Client: The target is a restriction endonuclease fold toxin 5 domain-containing protein from Burkholderiales.

Target sequence: MSEEARAYQARVSGFPPGAEWNYAGVDFDGFRSSECLLLEAKARYDQFFDEFDVPEDWWKGDQPLMAEANRQSLAAQPMPPTQLHWYFMQPVSYSYFSRIFAAMRLPIQTYYYP

Starting antibody Fv, numbered sequentially along each chain: VH: QVQLVQSGAEVKKPGESVKVSCKASGYTFEDRSLHWVRQAPGQGLEWMGWITPEKGKIQYNEKFKGRVTITADKSTSTAYMELSSLRSEDTAVYYCARFGVLGTYWGQGTTVTVSS VL: DIQMTQSPSSLSASVGDRVTITCKASQNDNKRRAWYQQKPGKAPKLLISSASILQSGVPSRFSGSGSGTDFTLTISSLQPEDFATYFCQQFYNKRITFGQGTKVEIK

Predicted complex (target, then binder):
């Protein structure tokens, strides 16, 4: 994990850099108890997309990302009262994964947060 | 809302140059490639090239290489396409566009007429 | 250079007809294919991306498919507002190629 990714996770979560929250055996980037909110932060993912907004053919990181999204969705149940937010630093990856999460009906609210 | 607003129509003589601007709003200009496409009257779409403003990466259609210059000004979120040594067959509507599978946005088009 | 051939160049059809437009590209890359509709005096409008993904607000009578180097746009039941020119697009090797266009006219 890059230094930029650690800093972004800390900015989104309010946690010290590198700190995570384990919930039901699954790691999340953060938690806000007052909102029953579990958080995930994805920093600079647009570098893996080409000039036509398609993931580069050599990039395979989308598979573990989707596996993480599925694991977190299951671990966060029941929802309500729990909420699961994913924050994307960059716009292409935000739009790409937001569309997939919606199509798969994952219970994840996504945000573009640069 | 993503918007691409182009400069106004131009009338030119053969041998002159034209420079068309495209001001972007509603997204982070430097993060996305911007394309230029032209369409002669009654004809199809012809891709001219693209620029990625952050890194200054440029790709040209070889048909226009040597006559076309694509630039970008990050401080004003504006891209430019300059076509030199104009000929009558360069008469066309020139579009800027942001292409992508997540959405495609076109400028309104700039009519360039080349006549003696 | 990618070679791309769109057919037919024009067609005449009646309201209610099924219309199929085909592009043949020299490369097999469905992820980076698109279809556009253009009406006179207006910029093109994106209908289909990634060969088969229908854009928001586009009627369900429009569909796309791709197989190898061929990809198609189909209008299942032509409507009066569908009389327009249609273009395919392929992004490959950092370059864009458009098909020559298909003018769909009222019979």
């Amino acid at each position: 994990m890059s230094e930029e990714a650690r800093a972004y996770q800390a900015r989104v979560s309010g946690f010290p850099p590198g700190a995570e929250w384990n919930y039901a055996g699954v790691d999340f980037d953060g938690f806000r108890s007052s909102e029953c909110l579990l958080l995930e932060a994805k920093a600079r993912y647009d570098q893996f997309f080409d000039e036509f907004d398609v993931p580069e053919d050599w990039w395979k990181g989308d598979q573990p990302l989707m596996a993480e999204a599925n694991r977190q969705s299951l671990a966060a149940q029941p929802m309500p009262p729990t909420q699961l937010h994913w924050y994307f630093m960059q716009p292409v990856s935000y739009s790409y994964f937001s569309r997939i999460f919606a199509a798969m009906r994952l219970p994840i609210q996504t945000y573009y947060y640069p | 809302q993503v918007q691409l607003v182009q400069s106004g129509a131009e009338v030119k003589k053969p041998g002159e140059s034209v420079k068309v601007s495209c001001k972007a709003s509603g997204y982070t200009f430097e993060d996305r490639s911007l394309h230029w496409v032209r369409q002669a009257p009654g004809q199809g779409l012809e891709w001219m090239g693209w620029i990625t403003p952050e890194k200054g990466k440029i790709q040209y259609n070889e048909k226009f290489k040597g006559r076309v210059t694509i630039t970008a000004d990050k401080s004003t979120s504006t891209a430019y396409m300059e076509l030199s040594s104009l000929r009558s067959e360069d008469t066309a509507v020139y579009y800027c566009a942001r292409f992508g599978v997540l959405g495609t946005y076109w400028g309104q088009g700039t009519t360039v007429t080349v006549s003696s | 250079d990618i070679q791309m051939t769109q057919s037919p160049s024009s067609l005449s059809a009646s309201v209610g007809d099924r219309v199929t437009i085909t592009c043949k590209a020299s490369q097999n890359d469905n992820k980076r294919r698109a279809w556009y509709q253009q009406k006179p005096g207006k910029a093109p409008k994106l209908l289909i991306s990634s060969a088969s993904i229908l854009q928001s607000g586009v009627p369900s009578r429009f569909s796309g498919s791709g197989s190898g180097t061929d990809f198609t746009l189909t209008i299942s039941s032509l409507q009066p507002e569908d009389f327009a020119t249609y273009f395919c697009q392929q992004f490959y090797n950092k370059r864009i190629t458009f098909g020559q266009g298909t003018k769909v006219e009222i019979k």

Consultant: All structures and effects on binding here are a model's predictions, presumably reasonable guesses rather than measurements.

Client: The first round puts histidine in place of VH Ser33, which hydrogen-bonds to the backbone of target Glu51, and isoleucine in place of VH Gly100, which grazes target Phe52 and Asp53. Tighter or looser?

Consultant: Far looser, by prediction, so the starting design stays the parent. No reliable pose emerges. Both changes add bulk, which may crowd this target loop.

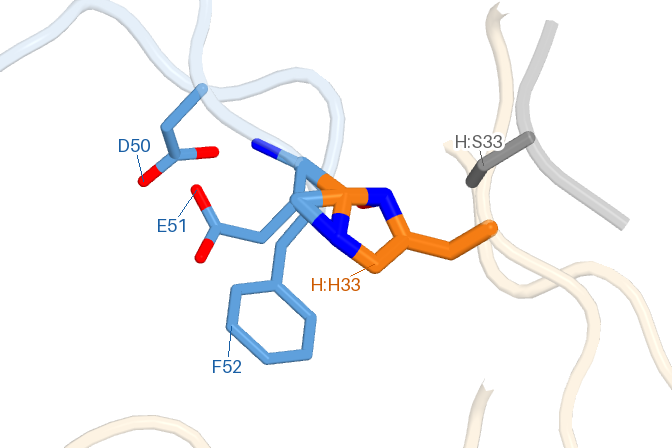
Histidine in place of VH Ser33 by target Asp50, Glu51 and Phe52, with old side chains gray, new ones orange and the target blue. Only one of the repeated predictions is pictured each time, with dashes for its possible hydrogen bonds; only those that persist from model to model count as bonds in the text.

Client: Next, histidine replaces VH Arg32, which salt-bridges target Asp53 and touches Val92. Phenylalanine replaces VH Leu102, which lies against target Asp53, Ser95, Tyr96 and Arg99. A stronger or weaker candidate?

Consultant: Neither; it seems equivalent in the model, and the parent stays. The histidine hydrogen-bonds to Asp53, while the phenylalanine rests on target Tyr96, Arg99 and Ile100. The new contacts may simply offset those lost.

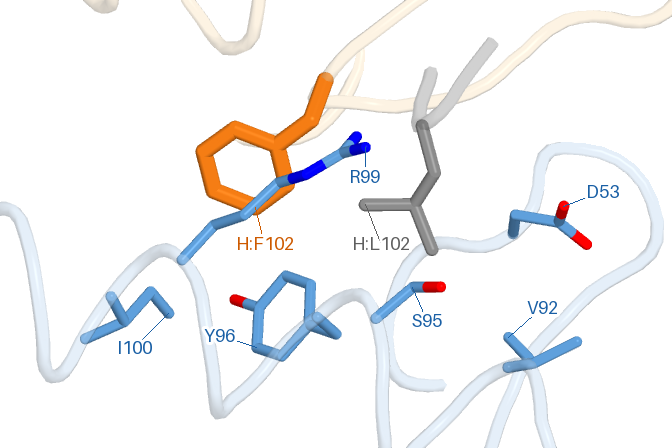
Phenylalanine in place of VH Leu102 near target Tyr96, Arg99 and Ile100.

Client: Take tyrosine in place of VH Arg32, with isoleucine in place of VH Val101, which touches target Phe52 and Val54 and bonds backbone to backbone with Phe52. How does engagement change?

Consultant: It is predicted to weaken, so neither is kept. With no trustworthy pose, I cannot tell which change is responsible.

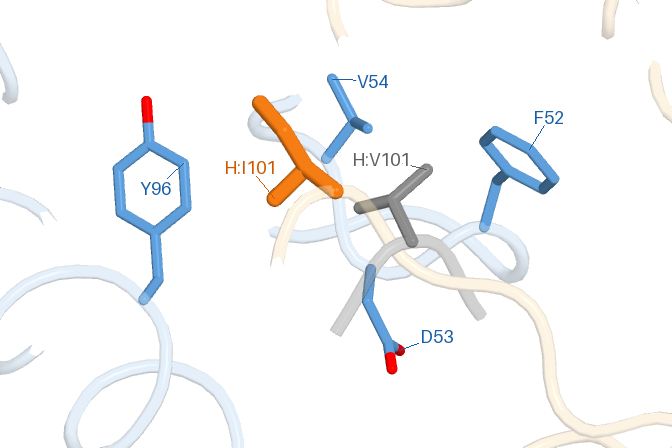
Isoleucine in place of VH Val101 near target Phe52, Asp53 and Val54.

Client: VH Phe99 sits against target Phe52. Is serine in its place predicted to bind more strongly?

Consultant: No, it appears to bind far more weakly and is dropped. The pose is uncertain, but a small polar residue probably leaves the target's ring poorly covered.

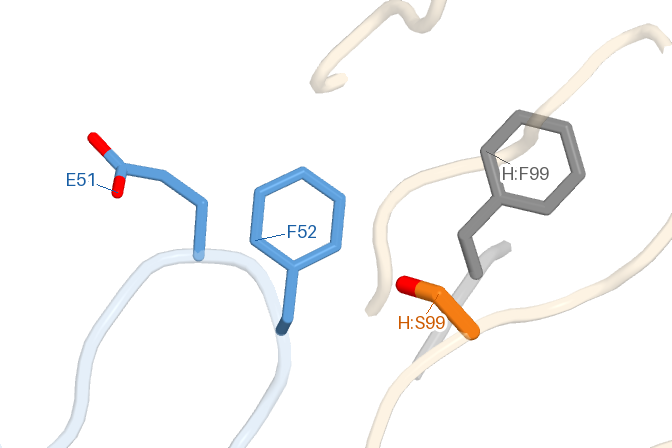
Serine in place of VH Phe99 near target Glu51 and Phe52.

Client: Is tyrosine in place of VH Phe99, against the same target ring, bad news?

Consultant: Yes, predicted binding suffers, and the parent stands. Again there is no dependable pose. The added hydroxyl may lack room or a partner in a nonpolar spot.

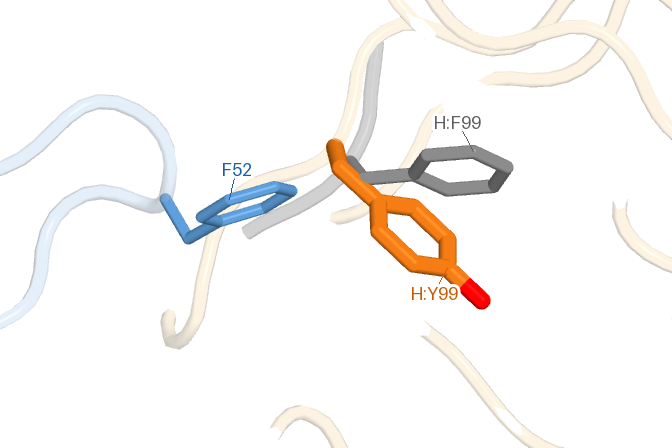
Tyrosine in place of VH Phe99 beside target Phe52.

Client: Identify the impact of asparagine in place of VH Ser33, by target Glu51, with phenylalanine in place of VH Leu102, by the target's 95–99 helical stretch.

Consultant: Predicted binding strength decreases, and both are dropped. The model settles on no pose. Since the phenylalanine was tolerated in another pairing, I suspect the asparagine, though it is not isolated.

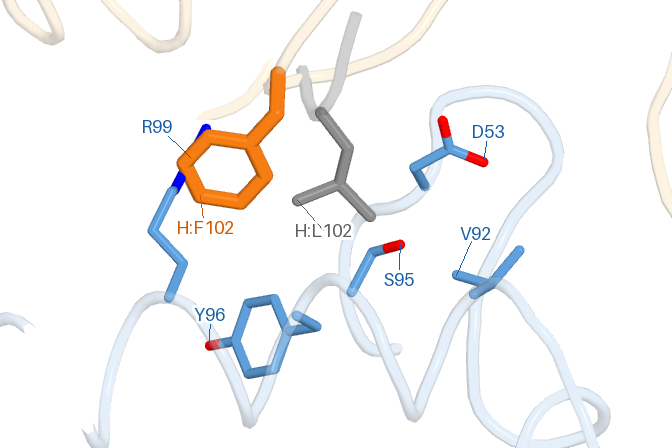
Phenylalanine in place of VH Leu102, overlaid on the parent's pose near target Ser95, Tyr96 and Arg99.

Client: Now tyrosine replaces VH Glu54, which has no steady target contact, and leucine replaces VH Phe99, against target Phe52. Tighter or looser?

Consultant: Far tighter, the model predicts, and this becomes the parent. The leucine still meets Phe52, and the tyrosine brushes target Asp46, Phe49 and Val92. VH His35 and VH Lys55 gain hydrogen bonds to the target backbone at Glu51 and Phe49 respectively, while VH Ser33 loses its own. Leucine may let the loop seat differently, and removing a negative charge may suit this acidic surface, but the credit cannot be divided.

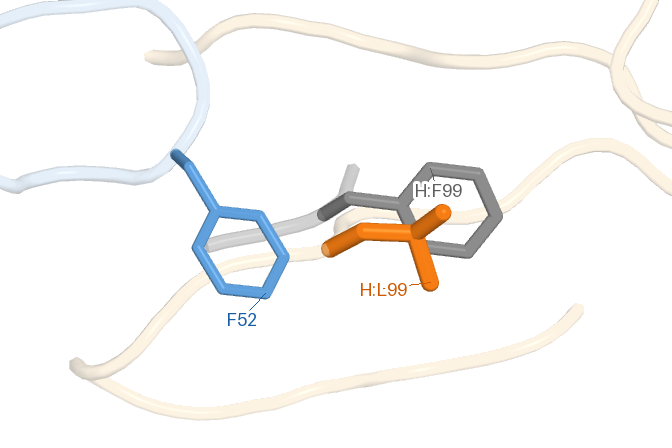
Leucine in place of VH Phe99 beside target Phe52.

Client: Tyrosine replaces VH Asp31, now touching target Pro91. Glycine replaces VH Leu102, which contacts target Asp53, Ser95, Tyr96 and Arg99. A stronger or weaker candidate?

Consultant: Stronger, it seems from the prediction, so both carry forward. The tyrosine lies on Pro91, while the glycine only grazes Arg99. Aromatic rings pair well with proline, which may outweigh the lost packing; glycine might also ease the binder's loop.

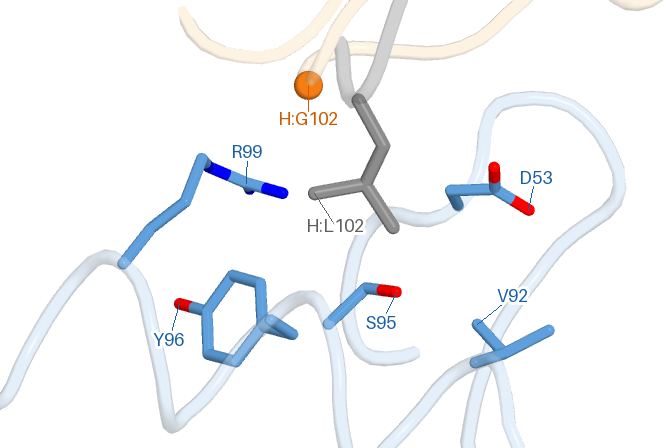
Glycine in place of VH Leu102 near target Ser95, Tyr96 and Arg99.

Client: How does engagement change with serine in place of VH Tyr31, on target Pro91, and leucine in place of VH Gly102, barely reaching target Arg99?

Consultant: It weakens in the model, so the parent stays. Leucine regains target Ser95, Tyr96 and Arg99, but serine hardly reaches Pro91. Covering the proline may matter more than those helix contacts.

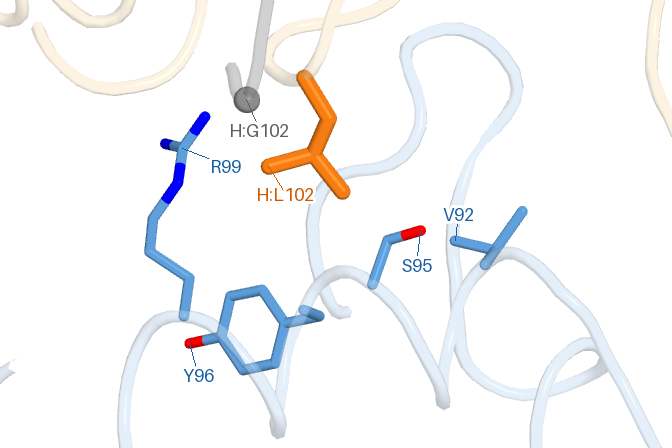
Leucine in place of VH Gly102 near target Ser95, Tyr96 and Arg99.

Client: Phenylalanine replaces VH Tyr54, now hydrogen-bonded to target Gln90, and leucine replaces VL Phe91, which spans target Asp50, Glu51 and Phe52. Is stronger binding predicted?

Consultant: No, it appears far weaker, and neither is kept. The phenylalanine has no lasting contact, and the leucine retains only Phe52. Losing the hydroxyl, the broad VL ring or both could explain it.

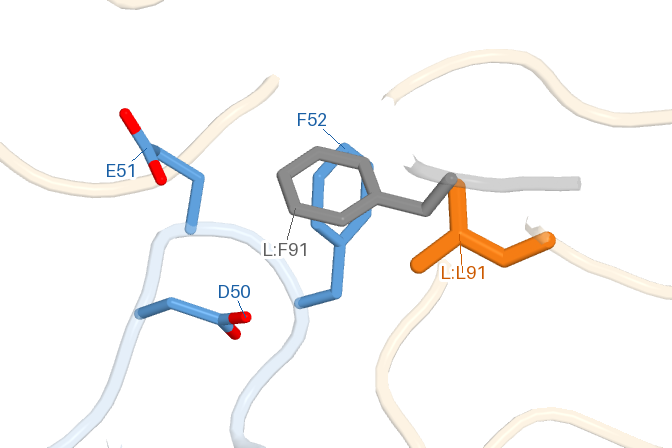
Leucine in place of VL Phe91 near target Asp50, Glu51 and Phe52.

Client: VH Ser33 rests against target Glu51. Is isoleucine in its place bad news?

Consultant: Yes, predicted binding suffers greatly, and serine stays. Isoleucine still touches Glu51, and contacts even appear elsewhere, so contacts alone do not explain it. Every larger residue tried here accompanies a loss, suggesting limited room.

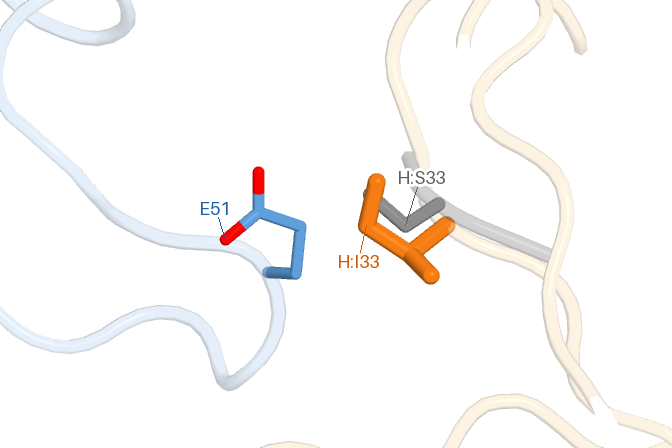
Isoleucine in place of VH Ser33 beside target Glu51.

Client: Identify the impact of leucine in place of VH Tyr31, on target Pro91, with arginine in place of VL Gln89, against target Phe52.

Consultant: Computed binding strength falls sharply, so both are dropped. Each new residue keeps its partner, but neighbors rearrange: VH His35 and VL Ile96 meet Phe52, while VH Val101 stops packing on it. A charge beside that ring may be costly, as may losing the tyrosine.

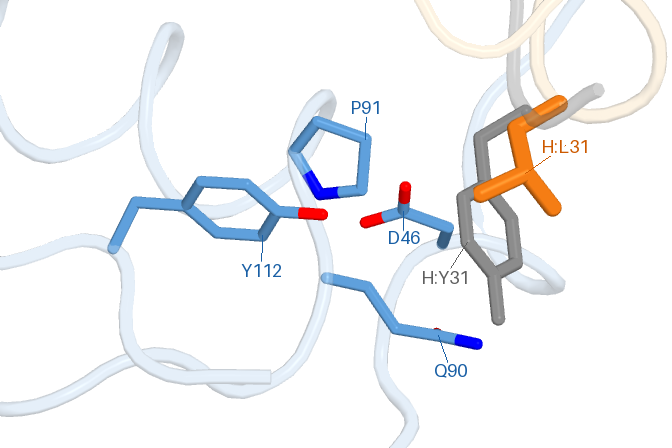
Leucine in place of VH Tyr31 near target Asp46, Gln90 and Pro91.

Client: Lysines replace both VH Leu99, against target Phe52, and VH Gly100, grazing target Phe52 and Asp53. Tighter or looser?

Consultant: Far looser is the prediction, without a credible pose, and the parent stands. Although the target loop is acidic, long charged side chains probably fit badly around its phenylalanine.

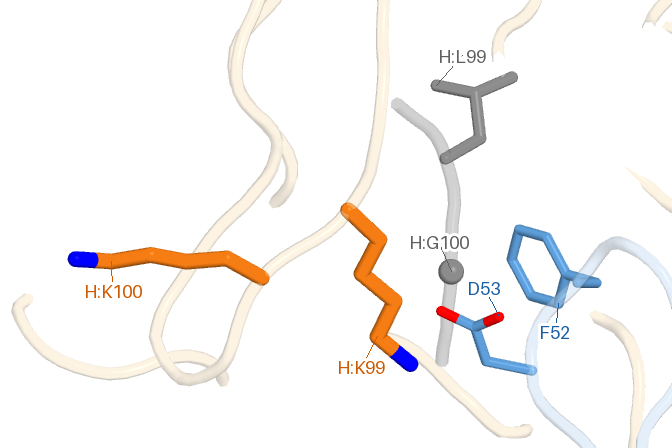
Lysines in place of VH Leu99 and Gly100, overlaid on the parent's pose near target Phe52 and Asp53.

Client: VH Arg32 salt-bridges target Asp53, touches Val92 and now hydrogen-bonds to Ser95. Would tyrosine in its place make a stronger or weaker candidate?

Consultant: Stronger, the model suggests, giving a new parent. The ring lies across target Asp53, Pro91 and Val92. VH Tyr31 also reaches target Gln90, and VH Tyr54 bonds to the backbone of target Asp46. Covering the nonpolar patch apparently outweighs the salt bridge. The earlier loss with this tyrosine may reflect its accompanying change or the different parent.

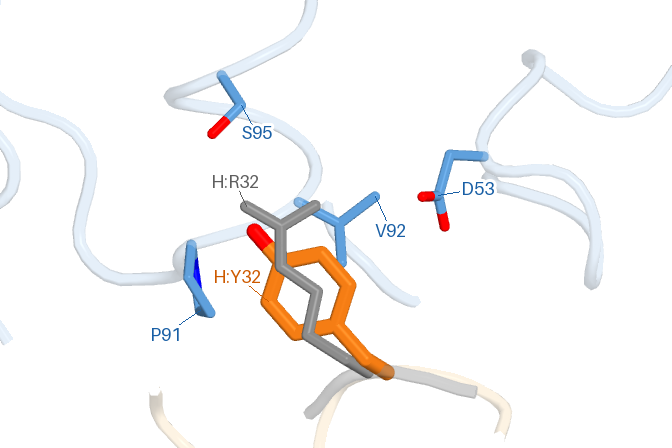
Tyrosine in place of VH Arg32 near target Asp53, Pro91 and Val92.

Client: VL Arg33 only skims target Phe52. How does leucine in its place change engagement?

Consultant: It weakens predicted engagement greatly, so arginine stays. Leucine makes no steady contact, and VL Lys31 loses its salt bridge to target Asp57. The arginine may support its own loop or supply useful charge near the acidic target.

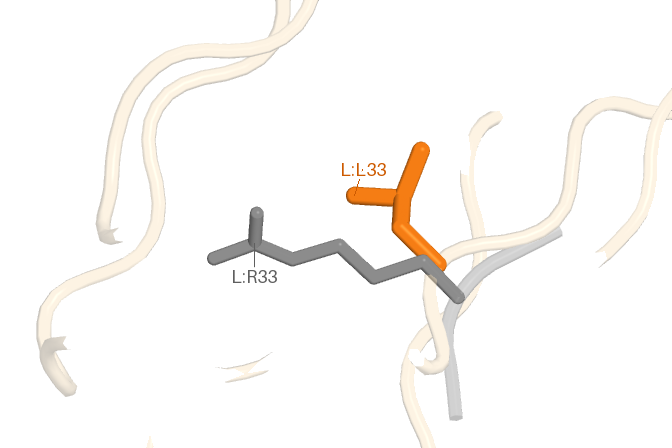
Leucine in place of VL Arg33, with the parent overlaid on the new pose and no target residue close enough to draw.

Client: Aspartate replaces VH Thr28, hydrogen-bonded to target Tyr112. Isoleucine replaces VH Val101, which touches target Phe52, Asp53 and Val54 and bonds to the Phe52 backbone. Is stronger binding predicted?

Consultant: No, it appears comparable, and the parent is retained. Both hydrogen bonds survive. Aspartate also packs against Tyr112, while isoleucine reaches target Tyr96 and adds a backbone bond to Arg99. These peripheral additions seem to bring little.

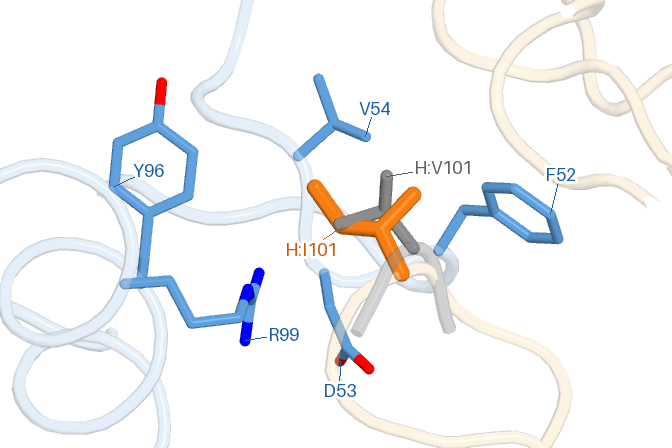
Isoleucine in place of VH Val101 near target Phe52, Val54, Tyr96 and Arg99.

Client: Which design is best overall?

Consultant: The current parent, carrying VH Tyr31, Tyr32, Tyr54, Leu99 and Gly102. It has a confidently modelled interface and is predicted to bind far better than the start.

Final sequence: VH: QVQLVQSGAEVKKPGESVKVSCKASGYTFEYYSLHWVRQAPGQGLEWMGWITPYKGKIQYNEKFKGRVTITADKSTSTAYMELSSLRSEDTAVYYCARLGVGGTYWGQGTTVTVSS VL: DIQMTQSPSSLSASVGDRVTITCKASQNDNKRRAWYQQKPGKAPKLLISSASILQSGVPSRFSGSGSGTDFTLTISSLQPEDFATYFCQQFYNKRITFGQGTKVEIK

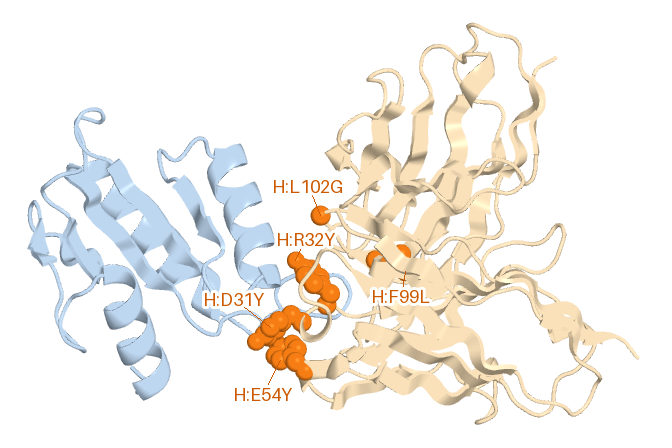
The final complex, with the target pale blue, the binder pale orange and changed side chains as orange spheres.

Client: What does this target want from a binder?

Consultant: The predictions favor enclosing target Phe52 with uncharged side chains: VH Leu99 and Val101, and VL Gln89 and Phe91. Target Glu51 sits against VH Trp50 and a small VH Ser33, with VH His35 bonding to its backbone. Positive charges at VL Lys31, Arg32 and Lys94 meet the target's acidic Asp50, Glu51, Glu56 and Asp57.

They also favor tyrosines at VH 31 and 32 over the target's Pro91–Val92 patch, and one at VH 54 whose hydroxyl can reach the target backbone at Asp46 and Gln47. VH 102 needs no bulk. They argue against enlarging VH Ser33 or Gly100, putting polar or charged residues at VH 99 or arginine at VL 89, and replacing VL Arg33 with leucine, though several of these warnings rest on paired changes.